# Designing a minibinder against NrdI

The target is the protein NrdI from Bifidobacterium animalis subsp. lactis.

Target sequence: MSAVVYFSSASRNTERFVEHCDFPSCGVNVFRIPLQPNAAPLNVREPYIIIVPTYGGGDARKAVPPQVKRFLNDPANREWIRGVIASGNTNFGEAYAAAGPIISRKCHVPLMYRFELMGTREDVHAVREGVRRFFSDTPTD

Starting binder sequence: QFKIDEKEDLYSSVFSDALDMLKNELYEKYQKDPSDYKLKIDAETLEIVLEIIKKNKDLYPKENYEYIIKKLKKRIERVKEREKKEKQ

This is the structural model for those sequences.
């Protein structure tokens, strides 16, 4: 089995992007990291690509959402990550989507794609096809 | 391991999300590529961000919300003072 794990804030930008990608129609499960800090922790035990927004306004220490940090700090979740896709806000210039490179470096996985806010139709198409190809070309079990 | 600073990470995420919401509104209203417009982080924009955060207060524990609001109000005061000096 293969999955997309995503985090989405109150803006729902990432949630809307993931909905448009319709990963279940190509056999990819979708899991959401909870927004609320008191929600039950998400546990994922299959290969996944993570899709996350970027925060921090250009400060790398703050770029990765704390909910994502907690999820990836759990080694049982960490061992299943296979790639990262990040969104950002171009108000932050060259630092937009900086959560992507940071996660890529710390988790030793490729940064597969970057997009802004809720993405364009082109972004949706590229990510849907990219994720489908990634899991088709990469043996799981 | 990622380092987590609970208060600063939360402030950063809530602020960034509110700015994203504002930029979404501009994108939807004006049908512009998000990369074609950049918000100035001036006092007026920060006041709008503050109101967005207030509308979403139920998403956060009370202590976290109060910290975020207090910190953002201090930032607005500093920006207003700077803008006043620039007009002199």

Nothing here is measured experimentally: all structures and binding effects are computational predictions.

Round 1. What happens when the binder's first helix takes the substitutions D17Q and M21L? Result: The pair underperforms in silico and is dropped. In the starting binder, D17 hydrogen-bonds to the target's S9 and S11 and to the backbone of A10 and S11, while binder M21 rests against the same loop. The variant cannot be placed reliably, so its contacts are unknown. A short carboxylate probably suits this loop's hydrogen-bond donors better than a longer, neutral amide, although M21L may share the blame.

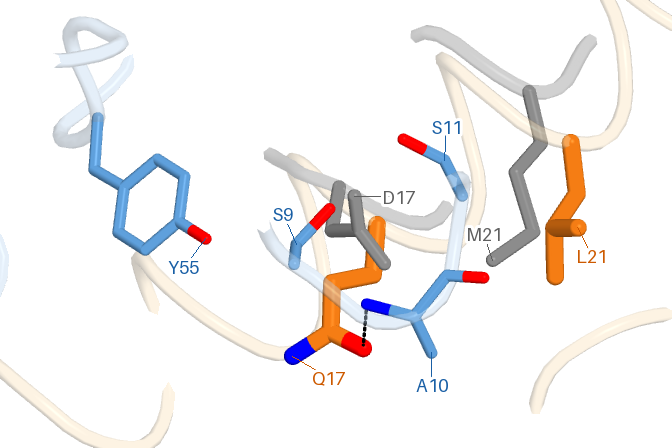
D17Q and M21L beside target S9, A10, S11 and Y55, with old side chains in gray, new ones in orange and target residues in blue. Throughout, dashed lines are the polar contacts of just the one model drawn; the text follows the consensus of the predictions, so the two can differ.

Round 2. How does the same helix respond to E8W and K23N? Result: Together they are predicted to weaken binding, so the parent sequence stays unchanged. Binder E8 forms a salt bridge with target K62. Binder K23 forms another with target E116 and hydrogen-bonds to N89, T90 and N91. Neutral replacements cannot keep those charge pairs, but the variant's position on the target is uncertain, and neither substitution can be singled out.

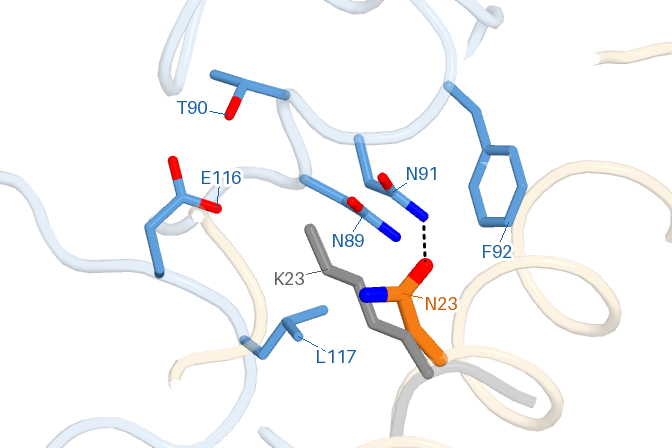
K23N with target N89, T90, N91, F92, E116 and L117.

Round 3. What does an aromatic ring do partway along the first helix, with L19F? Result: Predicted binding is about the same, and leucine stays. Binder L19 touches target F92, whereas F19 also reaches N89 and N91. Nearby, binder S35 gains contact with target T90 as binder K23 loses contact with target L117. The larger side chain seems to rearrange the packing without improving it.

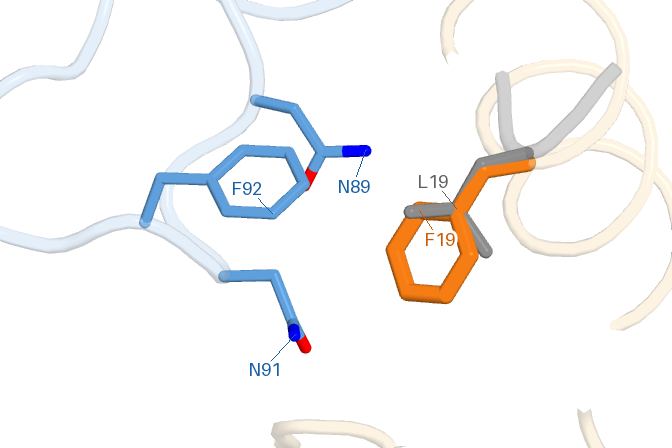
L19F next to target N89, N91 and F92.

Round 4. What if a small serine in the first helix becomes lysine, with S12K? Result: This substitution is expected to enhance affinity greatly, and it enters the parent sequence. Binder S12 hydrogen-bonds to the backbone of target G56 and touches K62. Lysine gives up that bond and lies against both residues. Target K62 also changes salt-bridge partners, leaving binder E8 for D5 and D9, and binder D17 gains contact with target Y55. Placing one lysine beside another looks unpromising, but their long hydrocarbon stems can pack together. The benefit plausibly comes from this packing and the reorganized charges around it.

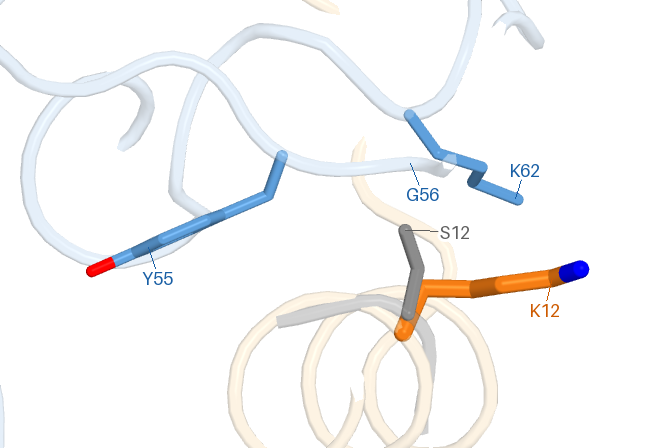
S12K alongside target Y55, G56 and K62.

Round 5. Does shortening the binder's first side chain, with Q1N, matter? Result: The variant performs about as well as the parent sequence in silico and is not kept. Both amides touch target N73. A hydrogen bond to the N73 backbone gives way to one between the binder's backbone and target K106, which looks like an even exchange at the tip of the chain.

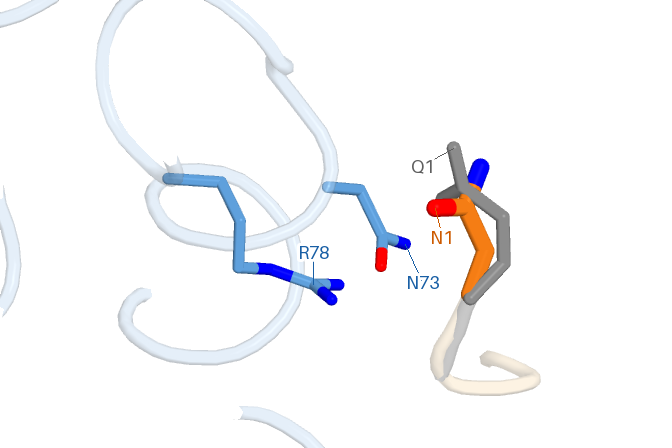
Q1N near target N73 and R78.

Round 6. What comes of trading a charge for a ring at the start of the first helix, with E6Y? Result: E6Y is predicted to strengthen binding and is carried forward. Binder E6 forms a salt bridge with target R70, while tyrosine instead sits against target P37 and P66. Aromatic faces pair well with proline rings, and covering this patch may be worth more than a salt bridge that competes with water.

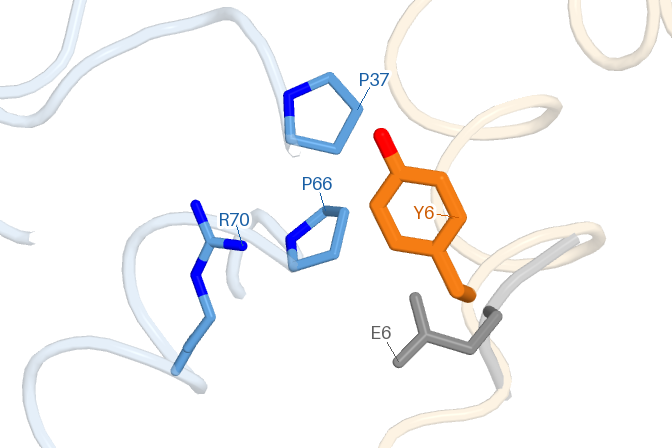
E6Y with target P37, P66 and R70.

Round 7. How do K12V in the first helix and K38N in the following loop fare together? Result: They are expected to reduce affinity, and both are set aside. Binder V12 touches target Y55, G56 and K62, and binder N38 adds a hydrogen bond to the backbone of target N91, a residue the old lysine only rests against. However, the salt bridge from binder D9 to target K62 disappears, as does the hydrogen bond from binder D17 to target Y55. This fits the idea that K12 supports the surrounding polar network, though K38N could also contribute.

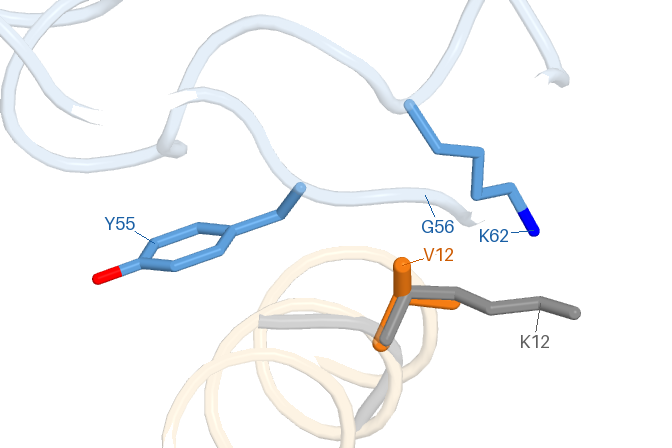
K12V beside target Y55, G56 and K62.

Round 8. What about K23F and Y27V, toward the far end of the first helix? Result: Expected affinity changes little, and the parent sequence stands. Binder F23 lacks the lysine's hydrogen bonds and its salt bridge to target E116, but it fits against target N89, N91 and L117. Neither residue at binder position 27 touches the target consistently. A close approach of like charges, binder D33 and target E116, also goes away, which may help offset the lost bonds.

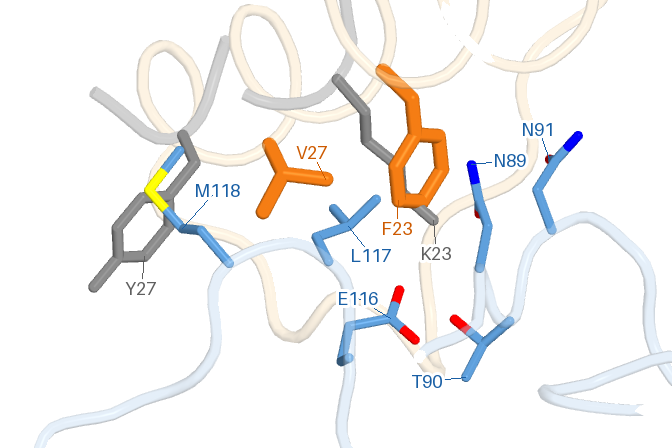
K23F and Y27V with target N89, T90, N91, E116, L117 and M118.

Round 9. What does a short polar side chain do there on its own, with K23T? Result: It roughly matches the parent sequence in silico, so lysine remains. Binder T23 keeps a hydrogen bond to target N89 and touches N91 and L117, while binder S16 gains a hydrogen bond to target E94. The salt bridge to target E116 again appears dispensable, suggesting that its loss alone does not explain round 2.

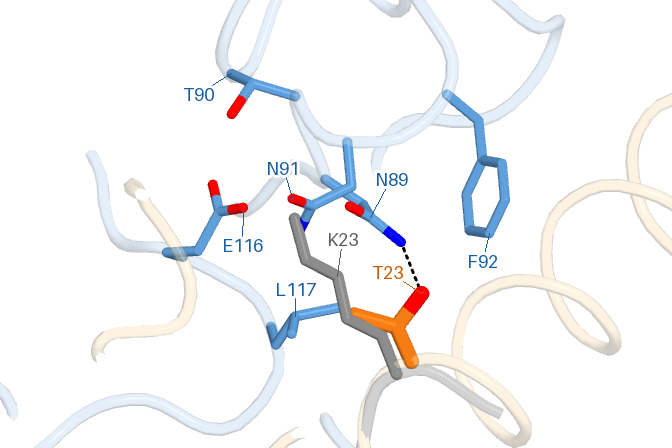
K23T among target N89, T90, N91, F92, E116 and L117.

Round 10. What follows from Y6W in the first helix, combined with L39T in the loop after it? Result: The pair outperforms the parent sequence in silico, and both substitutions are adopted. Binder W6 retains the tyrosine's contacts with target P37 and P66 and extends to Q67 and R70. Binder T39 loses the leucine's backbone hydrogen bond to target N91 and has no lasting contact of its own. Tryptophan's broader ring is an appealing explanation, but the two substitutions are not tested separately, so neither can claim the gain.

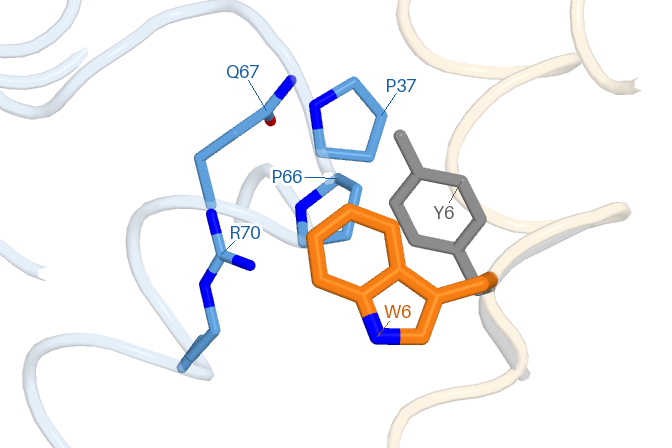
Y6W against target P37, P66, Q67 and R70.

Round 11. How does the binder's opening loop take F2T and D5S? Result: The combination is predicted to weaken binding sharply and is discarded. Binder F2 nestles among target K69, L72, N73, I103 and K106, with its backbone hydrogen-bonded to N73. Binder D5, by now, only grazes target K62. No dependable binding arrangement emerges for the variant. Threonine is probably too small and polar to fill the phenylalanine's place, although an effect of D5S cannot be excluded.

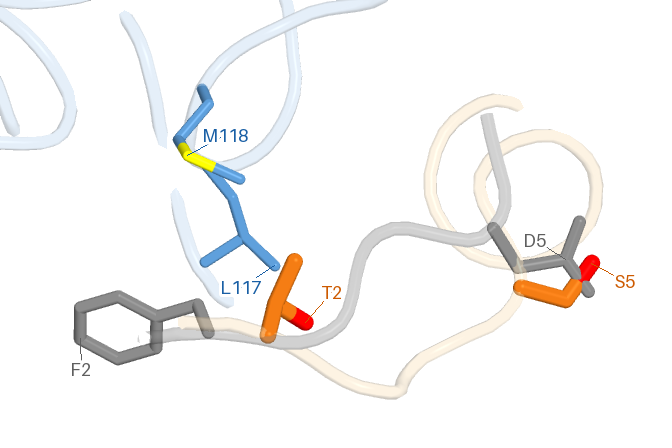
F2T and D5S, with the old binder overlaid on the new pose and target L117 and M118 drawn.

Round 12. What happens when binder position 23 keeps its charge but changes shape, with K23R? Result: Arginine is expected to reduce affinity and is not retained. Like lysine, it pairs with target E116, hydrogen-bonds to T90 and touches L117, while trading contact with N91 for a hydrogen bond to N89. Binder E25 even gains a salt bridge to target R16. These contacts do not explain the decline.

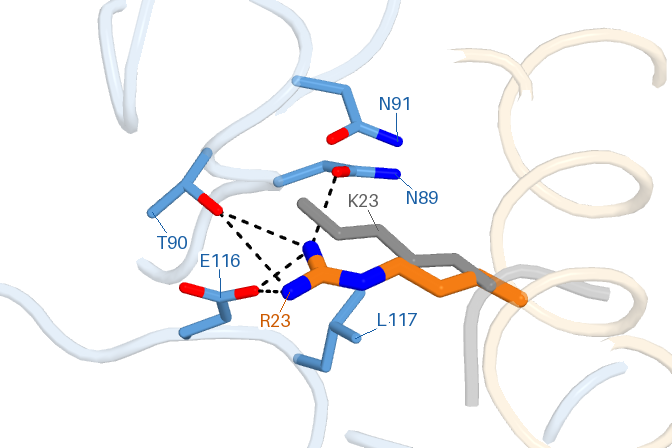
K23R with target N89, T90, N91, E116 and L117.

Round 13. What is the effect of D9L, which swaps an acid in the first helix for a hydrophobic residue of similar shape? Result: The variant underperforms by a wide margin in silico, and aspartate stays. Binder D9 forms salt bridges with target K62 and K69 while touching P66. With leucine, the modelled complex is too uncertain to read. The likely cause is the removal of a negative charge from between the target's lysines, with binder K12 also nearby.

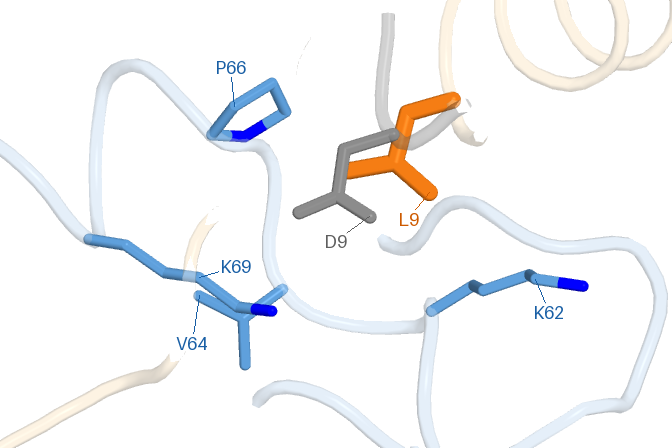
D9L near target K62, V64, P66 and K69.

Round 14. Does exchanging one polar loop residue for another, with T39N, make a difference? Result: T39N is predicted to weaken binding greatly, so threonine is kept. Neither residue makes persistent contact with the target. Elsewhere, binder W6 loses target Q67, binder N56 loses target A10, and a hydrogen bond from binder D17 moves from target Y55 to S9. An altered loop conformation is possible, but these scattered shifts do not account for so large a drop.

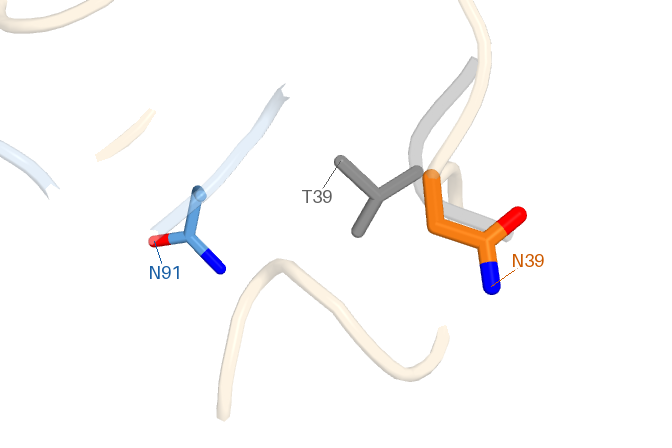
T39N with target N91.

The best design overall carries S12K, E6W (by way of tyrosine) and L39T. It far outperforms the starting binder in silico, and its interface is predicted with confidence.

Final binder sequence: QFKIDWKEDLYKSVFSDALDMLKNELYEKYQKDPSDYKTKIDAETLEIVLEIIKKNKDLYPKENYEYIIKKLKKRIERVKEREKKEKQ

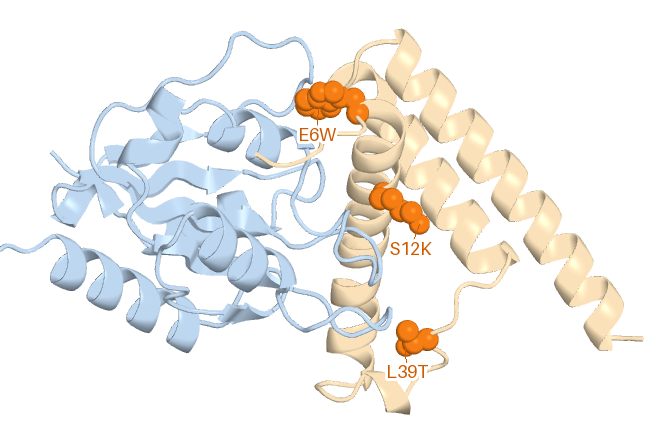
The whole final complex, with the target in pale blue, the binder in pale orange and the side chains changed by E6W, S12K and L39T as orange spheres.

So what does NrdI want from a binder? The predictions favor an aromatic ring at binder position 6 to cover target P37 and P66, an acid at position 9 between target K62 and K69, and lysine at position 12 lying along target K62. On the less direct evidence of paired substitutions, they also favor keeping the bulky, hydrophobic F2 against target L72 and I103, and the acidic D17 and nonpolar M21 against the target's S9 to S11 loop.

There is more freedom at binder positions 1 and 19, and at 23, where threonine and phenylalanine (the latter alongside Y27V) are tolerated but arginine fares worse. The predictions argue most strongly against replacing D9 with leucine, shrinking F2 and D5 together, and putting asparagine at position 39, even though that residue has no steady hold on the target. Across the interface, they favor side chains that suit their patch of the target and preserve the surrounding network over those that merely add contacts.